# Designing an antibody Fv against YhbY

The binder covers a mixed surface on YhbY, a ribosome assembly RNA-binding protein from Desulfobacterales. A loop and short strand offer backbone groups and hydrophobic side chains, a helix presents an alanine-rich face, and a stretch near the C-terminus is densely charged.

Target sequence: MEKLKGFEKKYLRGLAHGRKPLVLIGQKGVTPALFKAIDAALDTHELIKIKFNDFKEKDQKAAACDDIETQTGAVLVGTIGHMAIFYRPQADPDRRKIIIPGRPAKKNLSNI

Starting Fv: VH: QVQLQESGAEVMKPGASVKISCKATGYTFSYDIIEWVKQRPGHGLEWIGEILAGFGSAYYNEKFKGKATFTADTSSNTAYMQLSSLTSEDSAVYYCARNAKGFFYWGQGTTLTVSS VL: DIELTQSPATLSVTPGDSVSLSCRASQSVSKSLHWYQQKSHESPRLLIKYASTRLSGIPSRFSGSGSGTDFTLSINSVETEDFGMYFCQQDYNDPRTFGGGTKLEIK

Folding the sequences together gives this model.
């Protein structure tokens, strides 16, 4: 997938508005078990909010978000307070629930 | 080999509450999504909602907000659904299902009968 | 809510017949439409995910097709173990919803 542009991130933040956080991160920070939970949540929803319950420092939250992006392949599309919004579409375009306006056409389905 | 074992059948009076359990075996429960589904004869299947065990909160179908409450205990690999203020409309079979990347493993179902 | 309408409600067939079951969505669900089988007194069993992807272990006589609003489950040469209920389910939008089902019965 091409890198997200600023207006595409704004679109995704709009879709996420009003959603409750699905994943809650405690004092232990980002762990291998947490990565598996985030992976499951993104596979189901493609766009999720994560809440940082015990992070006191802006740098700690930023580092956690970087780890999440690296380990899950998700893209951070915005933060609000103790919330971070992550996006990861299904690898198969035919399985995607969220369609970003203006993105190129789907691949040919000649095998169906 | 993943299995989901639900608690046994329940017969309840109107106005009561019931807690249905869903015990997972075969894998670590803490990073699975557990779905809950209601089935009534003649009304088909209804999605109640889901919980991300261990690290998450619950999402509910709006129809079931205030009726159903999900919890999970990762130390016992068990998810729970509590149904409150029971009426005859709550009489149904209730399934839990593990959502593993779109592949569902279903429990055997719990029959709930609400009668005077 | 996205409504799924299944037709026919009942299909009475002889083993060896080929059948098609229809599921129509009230709005597009893209390919996010899944097919389940439920035999009497059993929990549902996923047959086809994402309109056309058969799960491992599901017989090749089962196939699915469609996209958007119109979907079909096909059973080529029905066998005696195939009788039961079939329903479609979408997870494109929350709340996830199920069709009312098609009963496949002998005769």
């Amino acid at each position: 997938m091409e890198k997200l542009k600023g207006f595409e991130k704004k679109y995704l933040r709009g879709l996420a508005h009003g959603r409750k956080p699905l994943v809650l991160i405690g004092q232990k920070g980002v762990t291998p078990a947490l990565f598996k939970a985030i992976d499951a949540a993104l596979d189901t929803h493609e766009l999720i909010k994560i809440k940082f319950n015990d992070f006191k420092e802006k740098d700690q939250k930023a580092a956690a978000c970087d780890d999440i992006e690296t380990q899950t392949g998700a893209v951070l599309v915005g933060t609000i307070g103790h919330m971070a919004i992550f996006y990861r579409p299904q690898a198969d375009p035919d399985r995607r629930k969220i369609i970003i306006p203006g993105r190129p056409a789907k691949k040919n389905l000649s095998n169906i | 080999q993943v299995q989901l074992q639900e608690s046994g059948a329940e017969v309840m009076k109107p106005g009561a509450s019931v807690k249905i359990s869903c015990k997972a075996t075969g894998y670590t429960f803490s990073y699975d999504i557990i779905e809950w589904v209601k089935q009534r004869p003649g009304h088909g299947l209804e999605w109640i909602g889901e919980i991300l065990a261990g690290f998450g909160s619950a999402y509910y179908n709006e129809k079931f907000k205030g009726k159903a409450t999900f919890t999970a205990d990762t130390s016992s690999n068990t998810a729970y659904m509590q149904l409150s203020s029971l009426t005859s409309e709550d009489s149904a079979v209730y399934y839990c299902a593990r959502n593993a990347k779109g592949f569902f493993y279903w429990g055997q179902g719990t029959t709930l009968t609400v009668s005077s | 809510d996205i409504e799924l309408t299944q037709s026919p409600a009942t299909l009475s067939v002889t083993p060896g017949d080929s059948v098609s079951l229809s599921c129509r969505a009230s709005q597009s669900v893209s390919k996010s439409l899944h097919w389940y089988q439920q035999k009497s007194h059993e929990s549902p069993r996923l047959l086809i995910k994402y309109a056309s992807t058969r799960l491992s272990g599901i017989p090749s006589r089962f196939s699915g097709s469609g996209s958007g609003t119109d979907f079909t489950l096909s059973i080529n040469s029905v066998e005696t173990e195939d009788f039961g209920m079939y329903f479609c389910q979408q997870d494109y939008n929350d709340p996830r919803t199920f069709g009312g089902g098609t009963k496949l019965e002998i005769k």

Binder residues carry H: or L: for the heavy or light chain, target residues have no prefix, and numbering is sequential along each chain. All structures and outcomes are computed, with no experimental confirmation. Each round modifies the incumbent, the best design so far.

Round 1. L:Y92->F removes the hydroxyl from a CDR-L3 ring that rests against K97. Carrying this substitution, the modelled complex appears more stable than the starting one, and the variant becomes the incumbent. Phenylalanine keeps the K97 contact, suggesting that the ring is sufficient here.

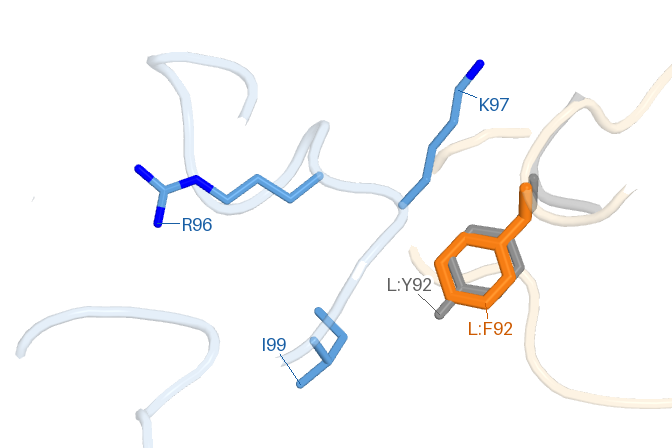
L:Y92->F beside R96, K97 and I99, with the old side chain gray, the new one orange and target residues blue. Only one of the repeated predictions is pictured each time, with dashes for its possible hydrogen bonds; the text follows the consensus of the predictions, so the two can differ.

Round 2. H:Y31->L, H:L52->E and L:D94->G replace a tyrosine against A33 and K36, a leucine against L22, V23 and A37, and an aspartate grazing H45. Where these are made, predicted affinity falls steeply, and the incumbent stays. No reliable binding pose emerges. Burying a charge in a hydrophobic patch may contribute.

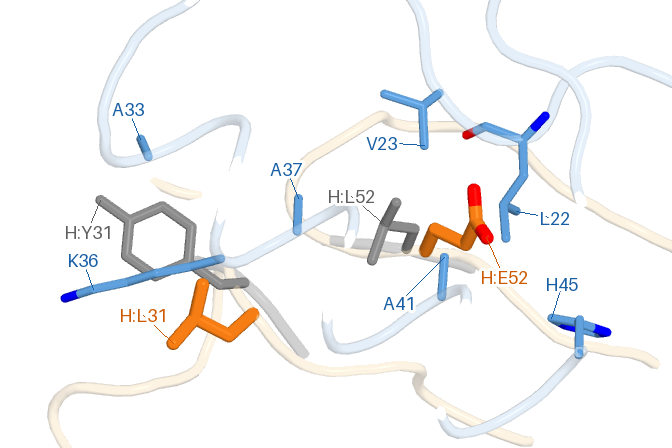
H:Y31->L and H:L52->E overlaid on the earlier pose, near L22, V23, A33 and K36.

Round 3. H:I33->L moves the branch point of a CDR-H1 side chain touching T44. Set against the incumbent, the variant is about equal in predicted binding and is not adopted. Leucine also reaches T44, so either shape seems to serve.

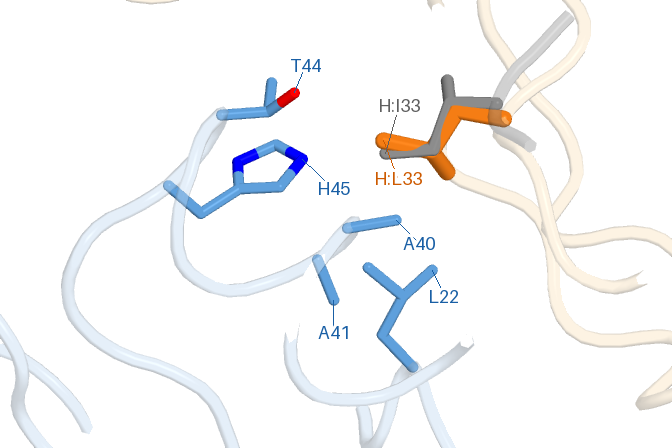
H:I33->L near A40, T44 and H45.

Round 4. Consider H:L52->I, L:S32->T and L:T53->N. The original leucine contacts L22, V23 and A37, the serine grazes R95 and K97, and the threonine hydrogen-bonds to R95. The set badly hurts predicted binding and is dropped. H:I52 retains only L22, L:N53 loses the hydrogen bond, and L:T32 makes glancing contacts. The salt bridge from H:K101 to D43 also goes, although L:K31 gains one to D94. Even conservative substitutions can apparently disturb the wider fit.

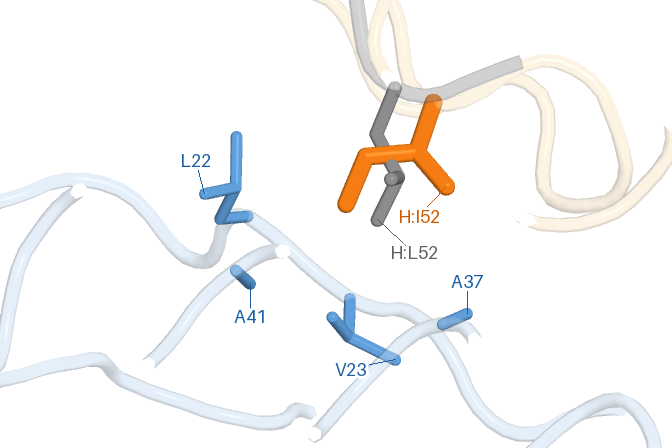
H:L52->I near L22, V23 and A37.

Round 5. H:Y31->L, now alone, removes the ring lying against A33 and K36. With it, the modelled complex appears far less stable, so the incumbent stays. Leucine finds no lasting contact, perhaps because its branched, nonpolar end fits this part of the helix poorly.

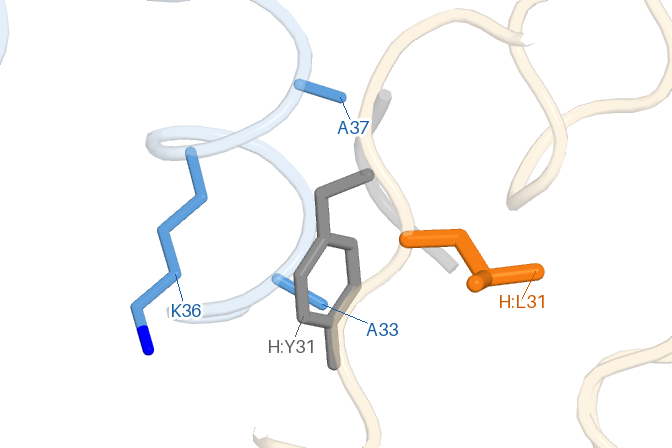
H:Y31->L near A33, K36 and A37.

Round 6. H:F55->Y, L:S32->I and L:D91->Q change a ring against L34 and A37, the serine grazing R95 and K97, and an aspartate holding K97 by a salt bridge and a backbone hydrogen bond. Predicted affinity climbs, and all three are carried forward. H:Y55 adds contact with A33 and hydrogen bonds to T31 and the L34 backbone. L:I32 settles against R95 and K97, L:Q91 keeps only the backbone bond, and L:K31 forms a salt bridge with D94. Better packing may outweigh a new like-charge approach between L:R96 and K97, but no single substitution can take the credit.

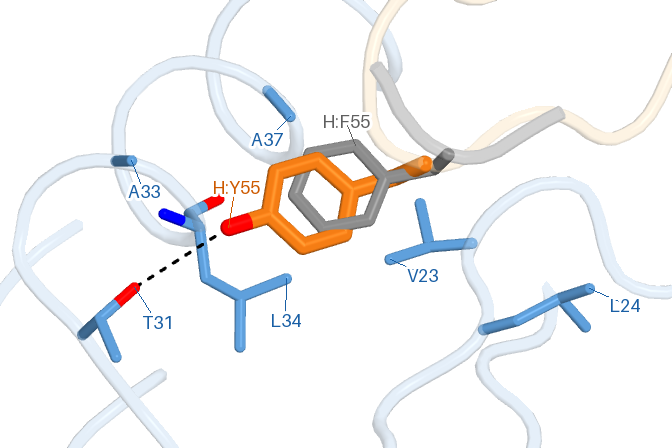
H:F55->Y near T31, A33, L34 and A37.

Round 7. H:S57->E replaces a CDR-H2 serine that touches L22 and hydrogen-bonds to the P21 backbone. Against the incumbent, its predicted binding is far inferior, and it is discarded. The Fv has no dependable placement, plausibly because a long, charged side chain cannot fit so close to the target backbone.

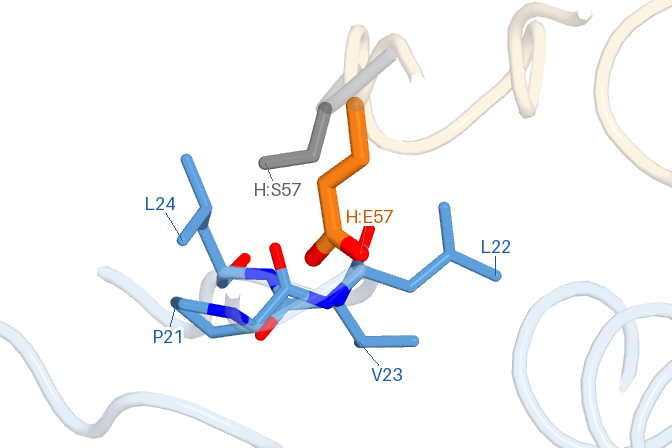
H:S57->E overlaid on the earlier pose, near P21, L22 and V23.

Round 8. Take H:I33->F, H:A58->P and L:R96->E. The isoleucine touches T44, the alanine has no consistent partner, and the arginine sits near the similarly charged K97. Together they severely weaken predicted binding and are rejected. The pose is uncertain. Added bulk or proline's backbone constraint could outweigh any relief of repulsion.

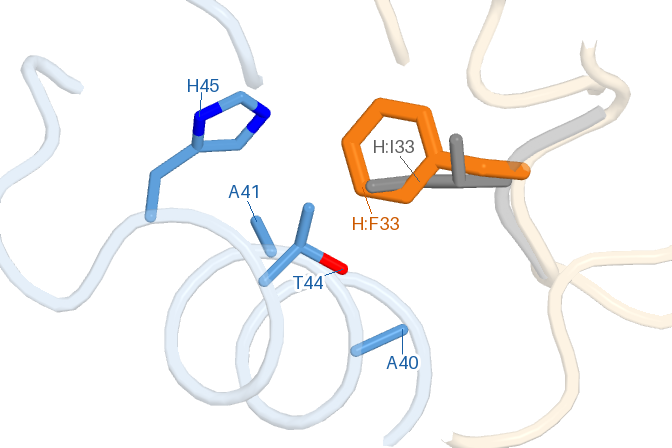
H:I33->F near A40, A41, T44 and H45.

Round 9. L:D94->E lengthens a CDR-L3 side chain that only brushes H45. Carrying it, the modelled complex appears less stable, and the aspartate stays. Glutamate brushes H45 too, so the contacts do not explain the loss.

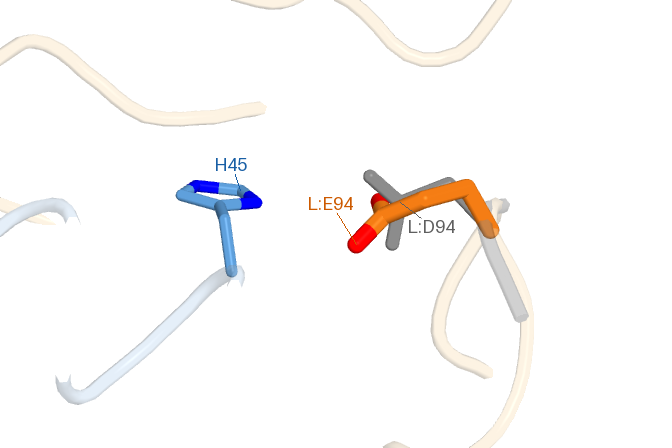
L:D94->E beside H45.

Round 10. H:Y55->N, H:S57->E and L:F92->K replace the ring engaging T31, A33, L34 and A37, the serine at P21 and L22, and the ring on K97. Expected affinity drops sharply, leaving the incumbent in place. No trustworthy pose results. H:S57->E is damaging alone, so this says little about the other two.

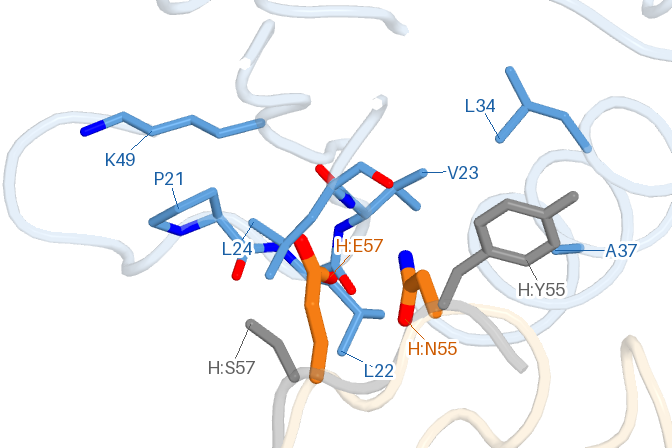
H:Y55->N and H:S57->E overlaid on the earlier pose, near P21, L22, L34 and A37.

Round 11. H:L52->N, H:S57->A and L:K31->G alter the leucine on L22 and A37, the serine bonded to P21, and the lysine paired with D94. The variant's computed binding is much poorer than the incumbent's, and it is set aside. Its placement is unresolved, but losing hydrophobic surface, a hydroxyl and a charge together is a plausible cause.

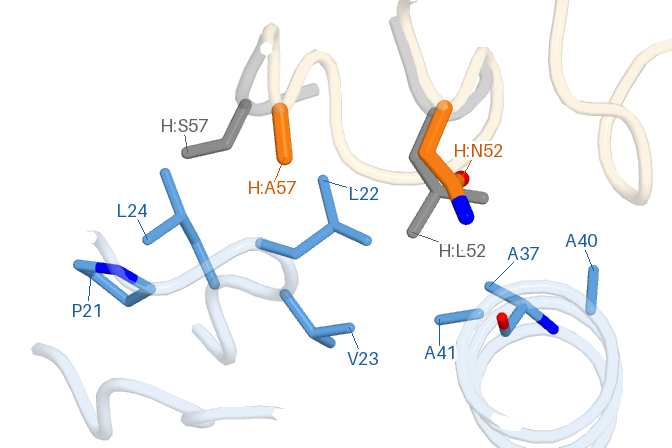
H:L52->N and H:S57->A overlaid on the earlier pose, near P21, L22 and A37.

Round 12. Now take H:E50->I, H:S57->V and H:Y59->Q. The original residues hydrogen-bond to H45, the P21 backbone and the K20 backbone, respectively, and the tyrosine also lies against K20, L22 and H45. The set greatly harms predicted binding and is not kept. No clear pose forms, possibly because so much of CDR-H2's hydrogen bonding changes at once.

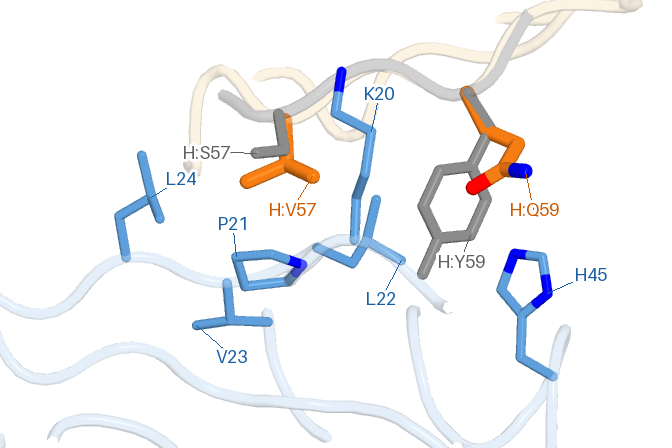
H:Y59->Q and H:S57->V overlaid on the earlier pose, near K20, P21, L22 and H45.

Round 13. H:Y31->D, H:I33->P and H:Y55->S all change residues facing the helix. The first touches A33, K36 and A37, the second T44, and the third T31, A33, L34 and A37. With them, the modelled complex appears much less stable, and the incumbent holds. H:D31 keeps only K36, H:P33 meets A40, and H:S55 skims L34 and A37. H:S57 and H:Y59 lose their bonds to the target backbone, suggesting that CDR-H2 loosens more widely.

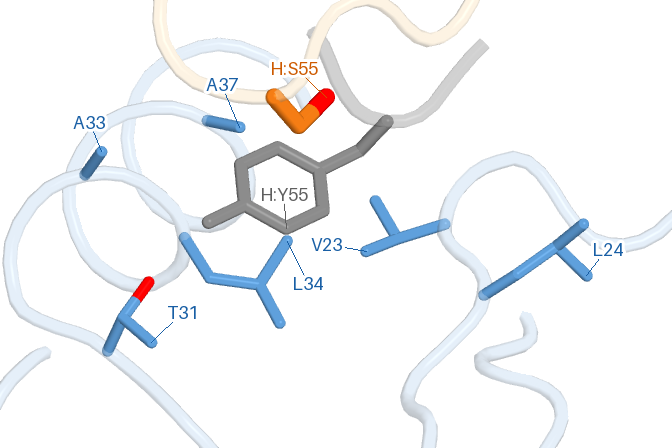
H:Y55->S near T31, A33, L34 and A37.

Round 14. H:T28->D, H:Y31->S and H:S57->G replace a threonine with no regular contact, the ring on A33, K36 and A37, and the serine at P21 and L22. Where these are made, predicted affinity rises, giving a new incumbent. H:S31 hydrogen-bonds to the A33 backbone while still touching K36 and A37, and H:D28 grazes K36. H:G57 bonds backbone to backbone with L22, and H:Y55 gains V23. Smaller residues may permit a closer fit, though their separate effects are unknown.

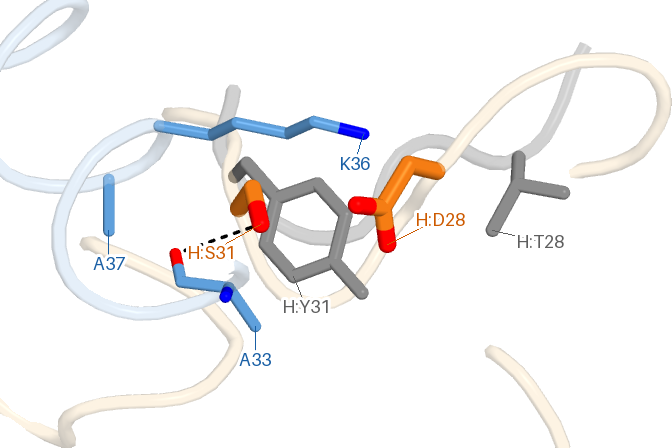
H:Y31->S and H:T28->D near A33, K36 and A37.

Round 15. H:E50->F, L:S30->G and L:F92->I change the hydrogen-bond partners of H45 and the D94 backbone, along with the ring on K97. Compared with the incumbent, predicted binding is far inferior, and the variant is dropped. There is no reliable pose to inspect, but phenylalanine's inability to replace glutamate's bond to H45 may matter.

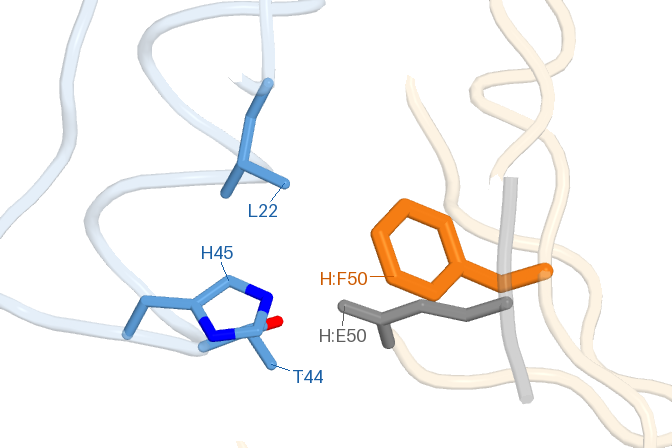
H:E50->F near L22, T44 and H45.

Round 16. Consider H:Y55->F. The tyrosine lies against V23, A33, L34 and A37 and hydrogen-bonds to the backbones of L24 and L34. The substitution leaves predicted binding essentially unchanged, so tyrosine stays. Phenylalanine loses only the bond to L34, suggesting that the hydroxyl adds little in this background.

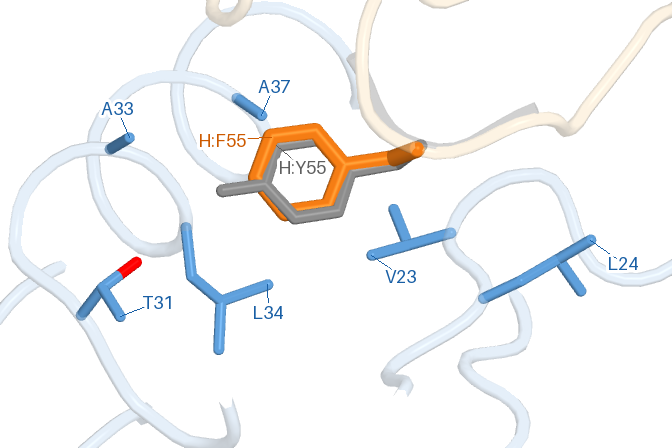
H:Y55->F near V23, L24, L34 and A37.

The best design is the round 14 incumbent, predicted to bind far better than the start. It carries H:T28->D, H:Y31->S, H:F55->Y, H:S57->G, L:S32->I, L:D91->Q and L:Y92->F.

Final Fv: VH: QVQLQESGAEVMKPGASVKISCKATGYDFSSDIIEWVKQRPGHGLEWIGEILAGYGGAYYNEKFKGKATFTADTSSNTAYMQLSSLTSEDSAVYYCARNAKGFFYWGQGTTLTVSS VL: DIELTQSPATLSVTPGDSVSLSCRASQSVSKILHWYQQKSHESPRLLIKYASTRLSGIPSRFSGSGSGTDFTLSINSVETEDFGMYFCQQQFNDPRTFGGGTKLEIK

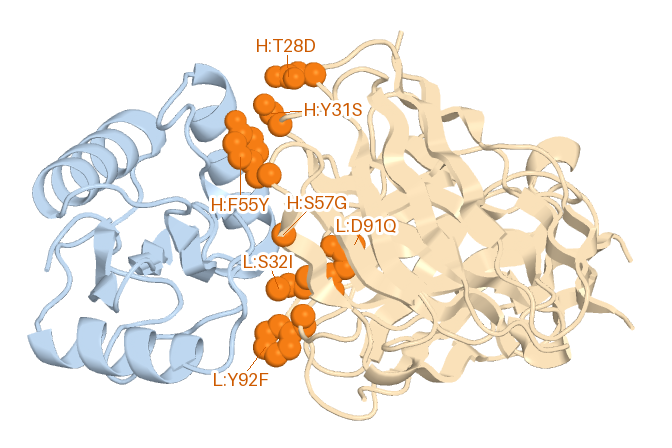
The final complex, with the target pale blue, the binder pale orange and side chains that differ from the start as orange spheres.

The predictions favor a CDR-H2 fitted closely against the target's strand and helix. That means leucine at H:52 against L22, V23 and A37, tyrosine or phenylalanine at H:55, and glycine or serine at H:57 beside the target backbone. H:E50 and H:Y59 supply hydrogen bonds to H45 and the K20 backbone. Along the helix, H:31 accepts tyrosine or, alongside its round 14 companions, a hydrogen-bonding serine, while H:N99 bonds to T44 and H:K101 pairs with D43.

On the charged stretch, the favored light chain lays nonpolar or aromatic side chains (L:I32, L:Y50 and L:F92) against R95 and K97, pairs L:K31 with D94, and hydrogen-bonds L:T53 to R95.

Single substitutions argue against leucine at H:31 and glutamate at H:57 or L:94. The predictions also disfavor replacing H:E50, H:L52 or H:Y59, removing the ring at H:55, and introducing proline at H:33 or H:58, although those warnings rest on combined substitutions and are less certain.